# Designing a minibinder for acyl carrier protein

The target is acyl carrier protein from Rhodospirillales.

Target sequence: MHTLKRLMNVFSTVLEIDDETTIKNLEYNTIPKWDSVGHMQLIAAIETEFDILMETEQIIDMNCFDMACSILGDHGIDNITRK

Starting binder sequence: PRSLEEIERLLAEKREEFRRYREEYNRLRERLRASRDPRESAALQAAIEAVLDDEAVVFDAYIDLRAERDAQ

The predicted pose of the binder on its target:
């Protein structure tokens, strides 16, 4: 399963949202399920899925799906990473 | 009201507290990965969930302090 789909599935499972367009447009703390507890659960689920440990600054800054993609790129998870 | 200097000190304290919980989380996750005992695995999973809850409290405190700083 490709990186984007795997990440989408993690968001869908933790936040209990099936719609991918909704997930791509979500921001931290704009729905009840993505509060501080949901945030820590989401971080942990991503770390487990991709076998990474995010740095504190990455955890604080991950406020949307696109930022999560960027963080995975910083950990070398996406083979599309430039240079 | 707190000075910017005190707020920055408190923000640094919360970052360090968060880092220590991240260390505990990492150790528990490594133990869970290595465990072959279902009772131990269940206990480790429960401990991980407790650490995530503690992290959430620290994260909330950090965000509140940042909002206080930014309002000045």

Every structure and outcome here is a computed prediction, and none is a measurement.

## Both binder helices and the target surface

Problem 1. What happens when the starting binder, our first baseline, receives R29S in helix 1 and A56T in helix 2?

Solution. It is predicted to bind worse, so neither mutation is kept. Ser29 loses the arginine's faint contact with target Thr48. Thr56 still meets target Ser36 and Val37 and adds Met40, but binder Tyr25 and Leu52 both leave target Ala44. The branched threonine may disturb how the helices sit, though either mutation could be responsible.

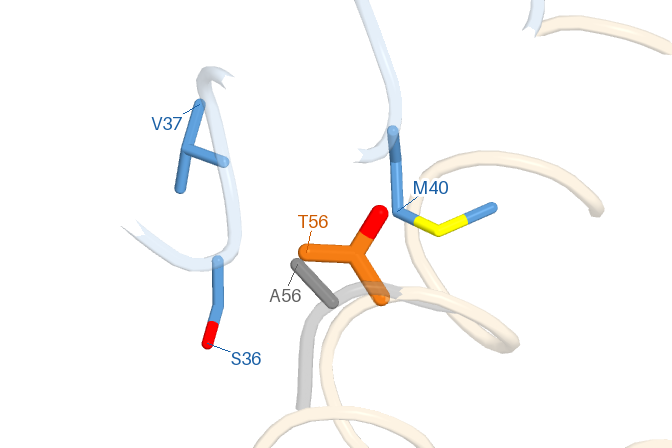
A56T beside target Ser36, Val37 and Met40, with the old side chain gray, the new one orange and target residues blue. Each close-up shows one of several predicted models, with close polar atoms joined by dashes; some don't hold up in repeat predictions, and the text doesn't count them.

Problem 2. How do F59T and D60S, neighbors in helix 2, affect the design?

Solution. Predicted affinity is lower, and the baseline stays. Binder Phe59 nestles among target Tyr28, Ser36, His39, Met40 and Ile60, whereas threonine only grazes His39 and Met40. Ser60 also loses the aspartate's hydrogen bond to target Ser36. The smaller side chains probably leave this patch underfilled.

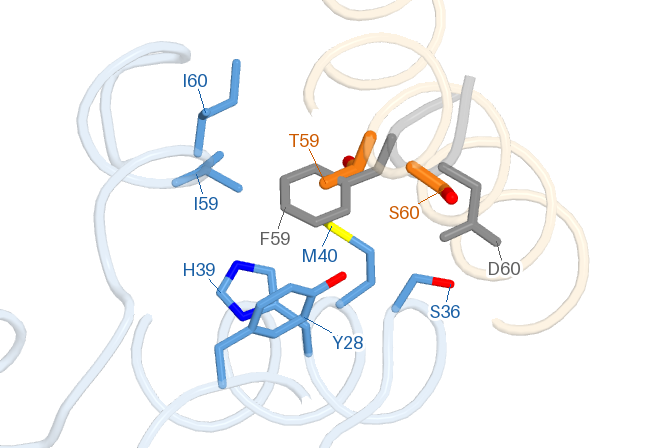
F59T and D60S with target Tyr28, Ser36, His39, Met40 and Ile60.

Problem 3. What follows from R22Y and R29Q in helix 1?

Solution. The calculation strongly disfavors the pair, which is dropped. Binder Arg22 forms a salt bridge with target Glu47. Tyrosine instead hydrogen-bonds to that glutamate and to the target's Met54 backbone, and adds packing, but these gains apparently cannot replace a positive charge. Gln29 makes no lasting contact, and binder Leu52 loses target Ala44.

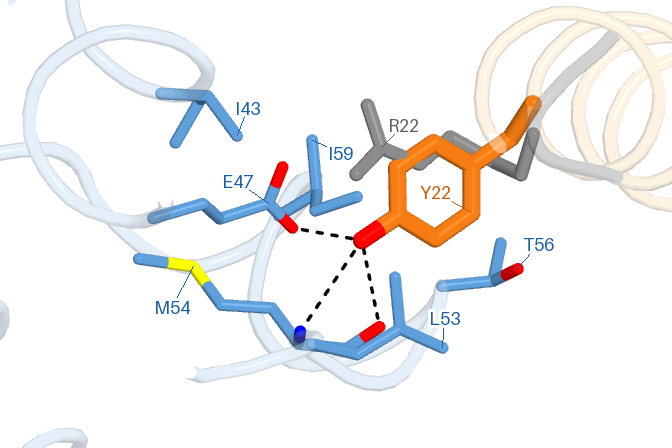
R22Y with target Glu47, Met54 and Ile59.

Problem 4. What is the effect of Y62F and R66A in helix 2?

Solution. Predicted affinity is about the same, and the baseline is retained. Phe62 rests on target Ile60 just as tyrosine does, while Ala66 gives up only a marginal contact with that residue. Neither the tyrosine hydroxyl nor the arginine seems to contribute much.

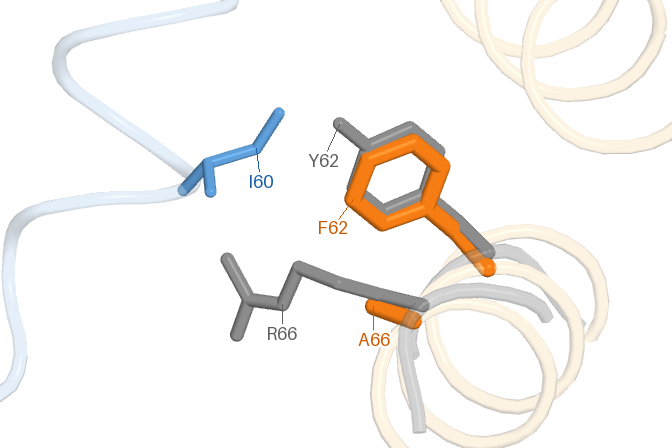
Y62F and R66A beside target Ile60.

Problem 5. How does the binder fare with R19Y and R29E in helix 1?

Solution. These mutations are predicted to impair binding and are set aside. Position 19 only brushes target Thr56 with either side chain, and Glu29 loses the light touch on target Thr48. The contacts explain little, although a new negative charge near target Glu47 and Asp51 could be repelled.

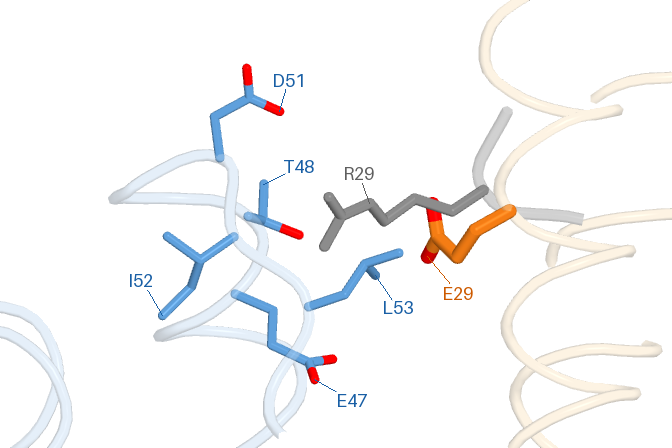
R29E with target Glu47, Thr48 and Asp51.

## Around target Met40, Ile59 and Ile60

Problem 6. What do F18L and N26A do in helix 1?

Solution. The design is predicted to bind better and becomes the baseline. Binder Phe18 lies against target Met40, Thr56 and Ile59; leucine keeps Thr56 and exchanges the others for Ile60. Binder Phe59 now reaches target Ile59, and Ala26 preserves the asparagine's contact with target Leu53. Leucine may fit more easily beside binder Phe59, and alanine may suit its nonpolar partner, but their contributions cannot be separated.

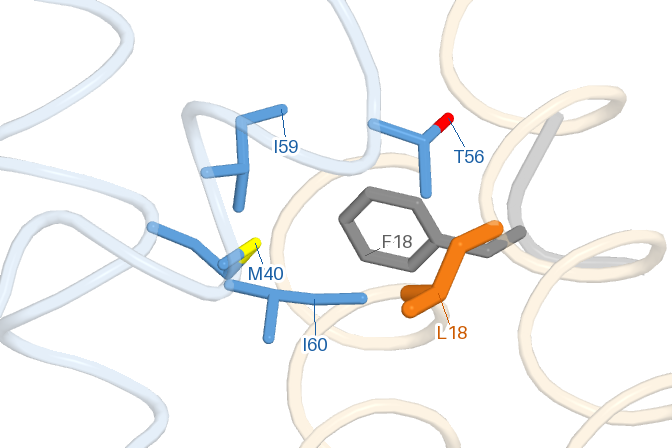
F18L with target Met40, Thr56, Ile59 and Ile60.

Problem 7. How does this baseline respond to R22M in helix 1 and A56Y in helix 2?

Solution. Predicted affinity is far lower, so both are discarded. Met22 stays on target Ile59 but cannot form the salt bridge to Glu47. Tyr56 adds target Met40 to the alanine's contacts, while binder Phe59 loses target Ile59. The missing charge is a likely cause, and the bulky ring may add to the cost.

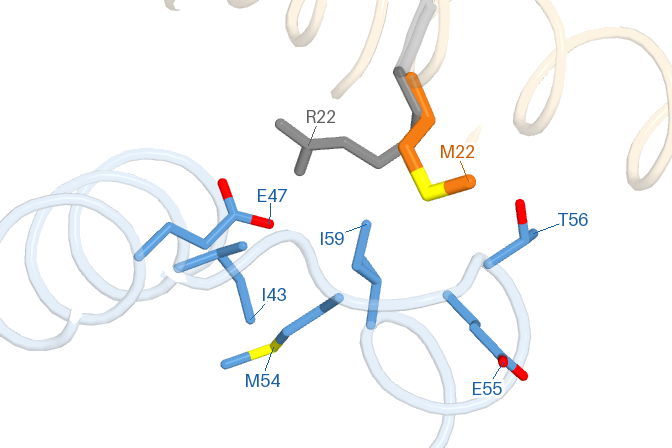
R22M with target Ile43, Glu47 and Ile59.

Problem 8. What if helix 2 receives L52Y and E55Y?

Solution. The binder is predicted to bind much worse, and the baseline stands. Binder Leu52 spans target Met40 and Ala44, but tyrosine holds only Ala44. Tyr55 keeps target Met40 and adds Ile59. Meanwhile, binder Tyr25 loses target Ala44 and binder Phe59 loses target Ser36, suggesting that the added rings crowd the interface.

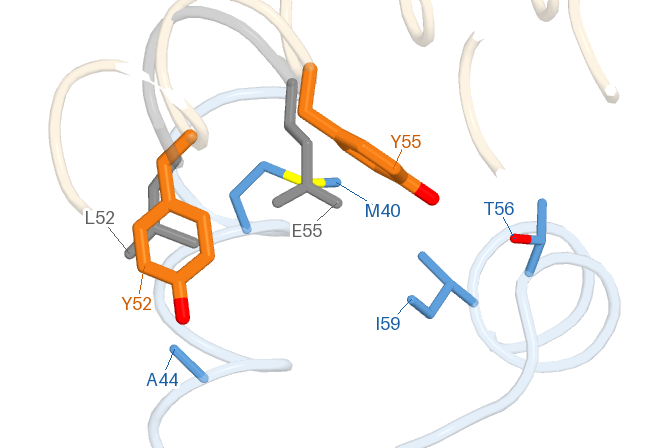
L52Y and E55Y with target Met40, Ala44 and Ile59.

Problem 9. What comes of L18A in helix 1 with F59Q in helix 2?

Solution. The pair is disfavored by the calculation and not kept. Ala18 loses target Ile60 and hardly reaches Thr56. Of the phenylalanine's broad contacts, Gln59 retains only target Ile60. A new salt bridge from binder Arg66 to target Asp61 apparently cannot make up for the lost nonpolar packing.

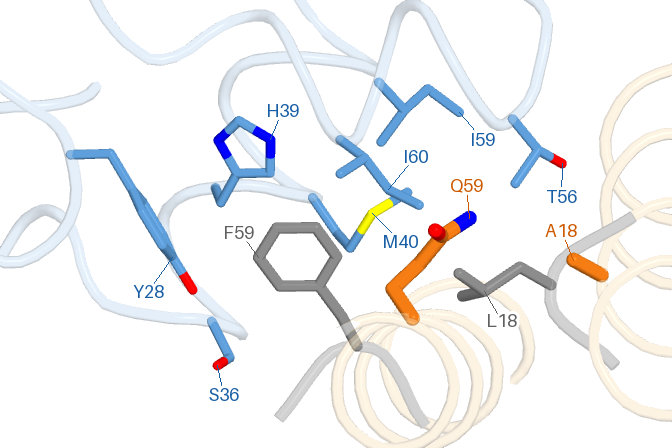
F59Q and L18A with target Tyr28, His39, Met40, Thr56 and Ile60.

Problem 10. What happens when R22M in helix 1 is paired with R66H in helix 2?

Solution. This is predicted to impair binding severely, leaving the baseline in place. Met22 touches target Met54, Glu55 and Ile59, but the Glu47 salt bridge is gone, and binder Phe59 again loses target Ile59. His66 drops a faint contact with target Ile60. Since removing Arg66 is tolerated in trial 4, position 22 is the likelier cause.

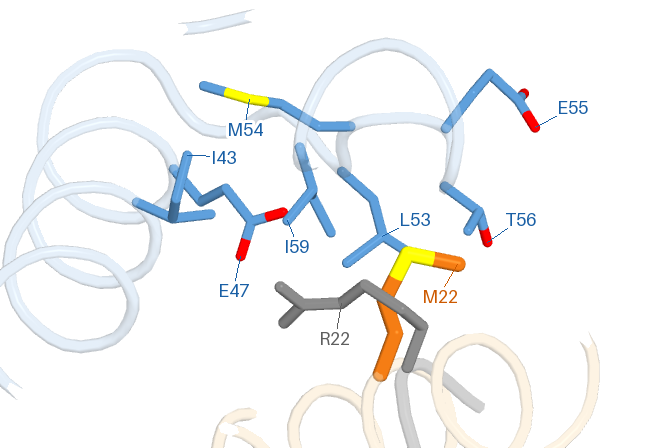
R22M with target Glu47, Met54, Glu55 and Ile59.

Problem 11. How do L18I in helix 1 and F59L in helix 2 compare with the baseline?

Solution. The calculation rates them about equal, and they are not adopted. Ile18 keeps the leucine's contacts with target Thr56 and Ile60. Leu59 holds target Ser36 and His39 but loses Tyr28, Met40, Ile59 and Ile60. The contacts alone do not explain this tolerance; a sizable hydrophobic side chain may matter more than an aromatic ring.

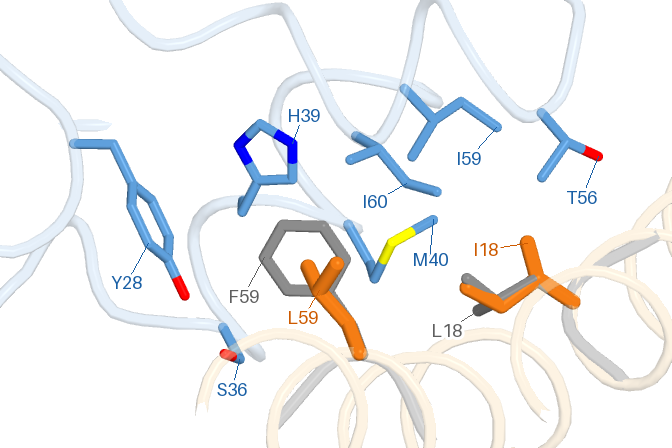
F59L and L18I with target Ser36, His39, Thr56 and Ile60.

## The target's Asp51–Leu53 loop and Ser36–Met40 stretch

Problem 12. What do Y25F and A26D change in helix 1?

Solution. Predicted binding is essentially unchanged, so the baseline carries on. Phe25 covers target Ala44 and Leu53 as tyrosine does, suggesting that the hydroxyl is dispensable. Asp26 maintains the alanine's contact with target Leu53, although binder Arg29 no longer rests against that residue.

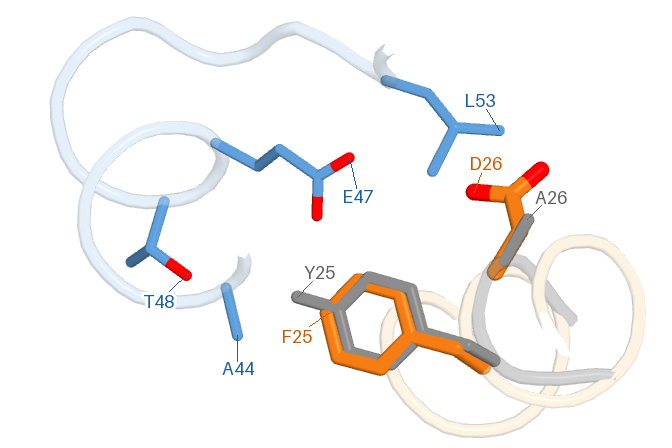
Y25F and A26D with target Ala44 and Leu53.

Problem 13. What is the result of R33Q in helix 1 and F59D in helix 2?

Solution. The design is predicted to bind worse and is dropped. Gln33 loses the salt bridge to target Asp51. Asp59 only skims target His39, Ile59 and Ile60, a largely nonpolar patch that probably suits a carboxylate poorly. Binder Asp60 touches target Ser36 without its former hydrogen bond, and a new salt bridge between binder Arg66 and target Asp61 seems insufficient to compensate.

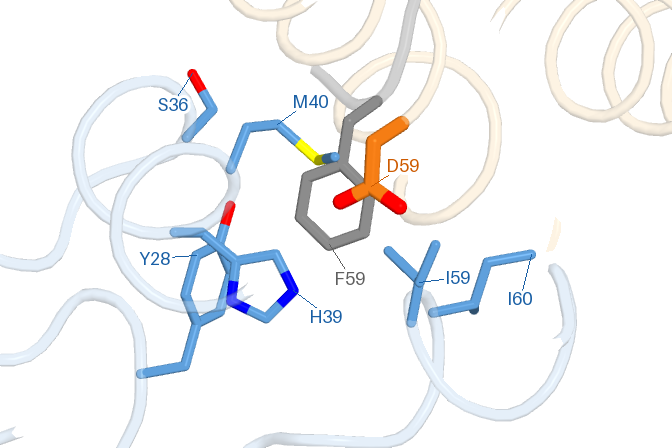
F59D with target His39, Met40, Ile59 and Ile60.

Problem 14. How does the design fare with E55D and F59R in helix 2?

Solution. Its predicted affinity is much lower, and neither mutation is retained. The shorter Asp55 scarcely reaches target Met40. Arg59 hydrogen-bonds to the target's Ser36 backbone and meets Met40 and Ile60, but loses Tyr28, His39 and Ile59. The binder shifts on the target, gaining some contacts and losing others, including its Arg15 salt bridge to target Glu57. A long, charged side chain in the nonpolar patch may force this movement.

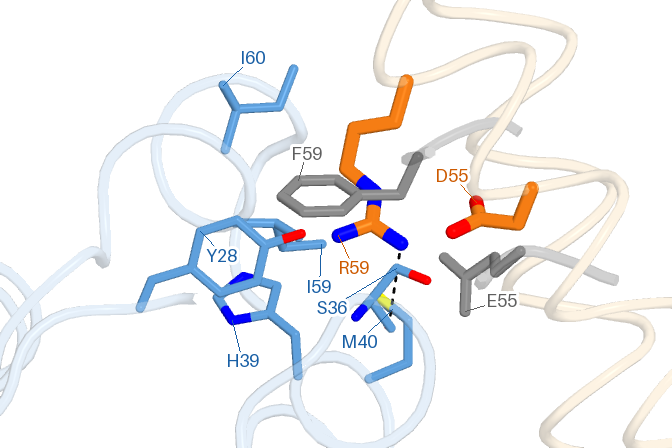
F59R and E55D with target Ser36, His39, Met40 and Ile60.

Problem 15. What follows from E55A and D60Q in helix 2?

Solution. The pair is predicted to improve binding and joins F18L and N26A in the baseline. Ala55 still contacts target Met40, now without placing a charge beside it. Gln60 preserves the hydrogen bond to target Ser36 and also rests against it, while binder Phe59 loses target Ile59. Removing negative charges may ease the approach to this acidic target, but neither mutation is tested alone.

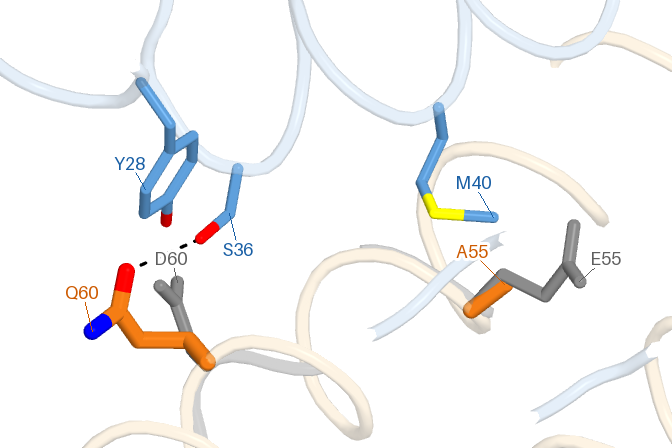
D60Q and E55A with target Tyr28, Ser36 and Met40.

Problem 16. What do A26L in helix 1 and A55K in helix 2 do to this baseline?

Solution. They are strongly disfavored by the calculation and are not kept. Although larger than alanine, Leu26 makes only glancing contact with target Leu53. Lys55 remains on target Met40 but brings a charge beside it. Binder Ala56 gains a backbone hydrogen bond to target Ser36, yet binder Leu18 and Tyr25 lose target Thr56 and Leu53, respectively, and binder Arg29 loses its hydrogen bond to the target's Glu47 backbone. Either larger side chain could be unseating helix 1.

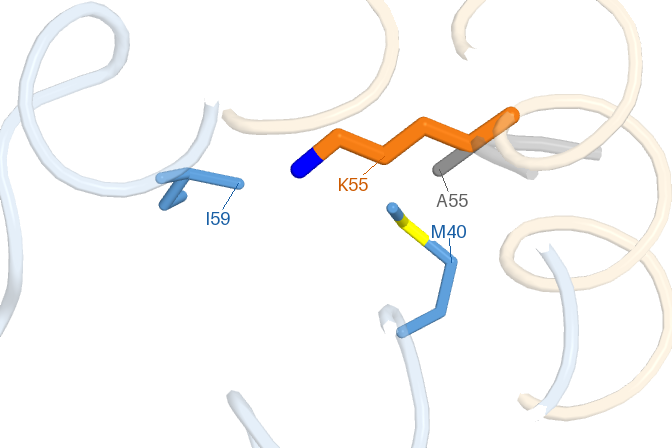
A55K with target Met40 and Ile59.

## The whole interface

The best design carries F18L, N26A, E55A and D60Q. It is predicted to bind far better than the start, and its interface is modelled with confidence.

Final binder sequence: PRSLEEIERLLAEKREELRRYREEYARLRERLRASRDPRESAALQAAIEAVLDDAAVVFQAYIDLRAERDAQ

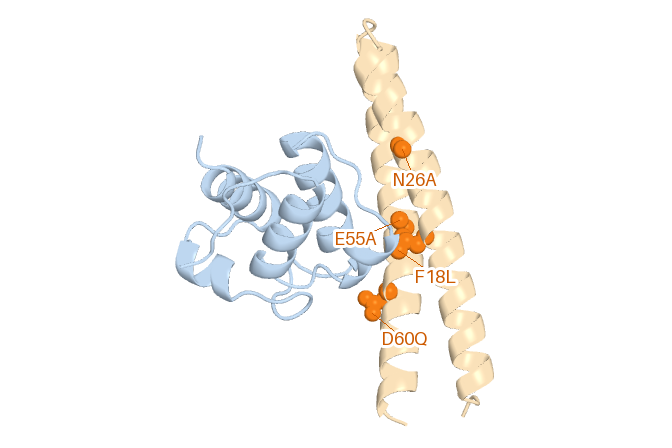
The final complex, with the target pale blue, the binder pale orange and the side chains that differ from the start as orange spheres.

On binder helix 1, the predictions favor arginines facing the target's acidic residues: Arg15 with target Glu57, Arg22 with target Glu47 and Arg33 with target Asp51. The case is strongest for Arg22, since every trial replacing it has far lower predicted affinity. Binder Arg29, which ends up hydrogen-bonded to the target backbone at Glu47 and Ile52, also appears worth keeping.

Against the target's Met40 and Ile60 region, the calculation favors hydrophobic binder residues: phenylalanine or leucine at 59, leucine or isoleucine at 18, and leucine at 52. Tyrosine or phenylalanine serves at binder positions 25 and 62. Alanine suits 26, 55 and 56, with aspartate also tolerated at 26, and glutamine at 60 supplies an uncharged hydrogen bond to target Ser36.

The predictions argue against polar or charged residues at binder position 59, loss of the charge at 22, and added bulk at 52, 55 or 56, even where it creates new contacts. Because every trial pairs two mutations, these preferences for individual positions remain inferences.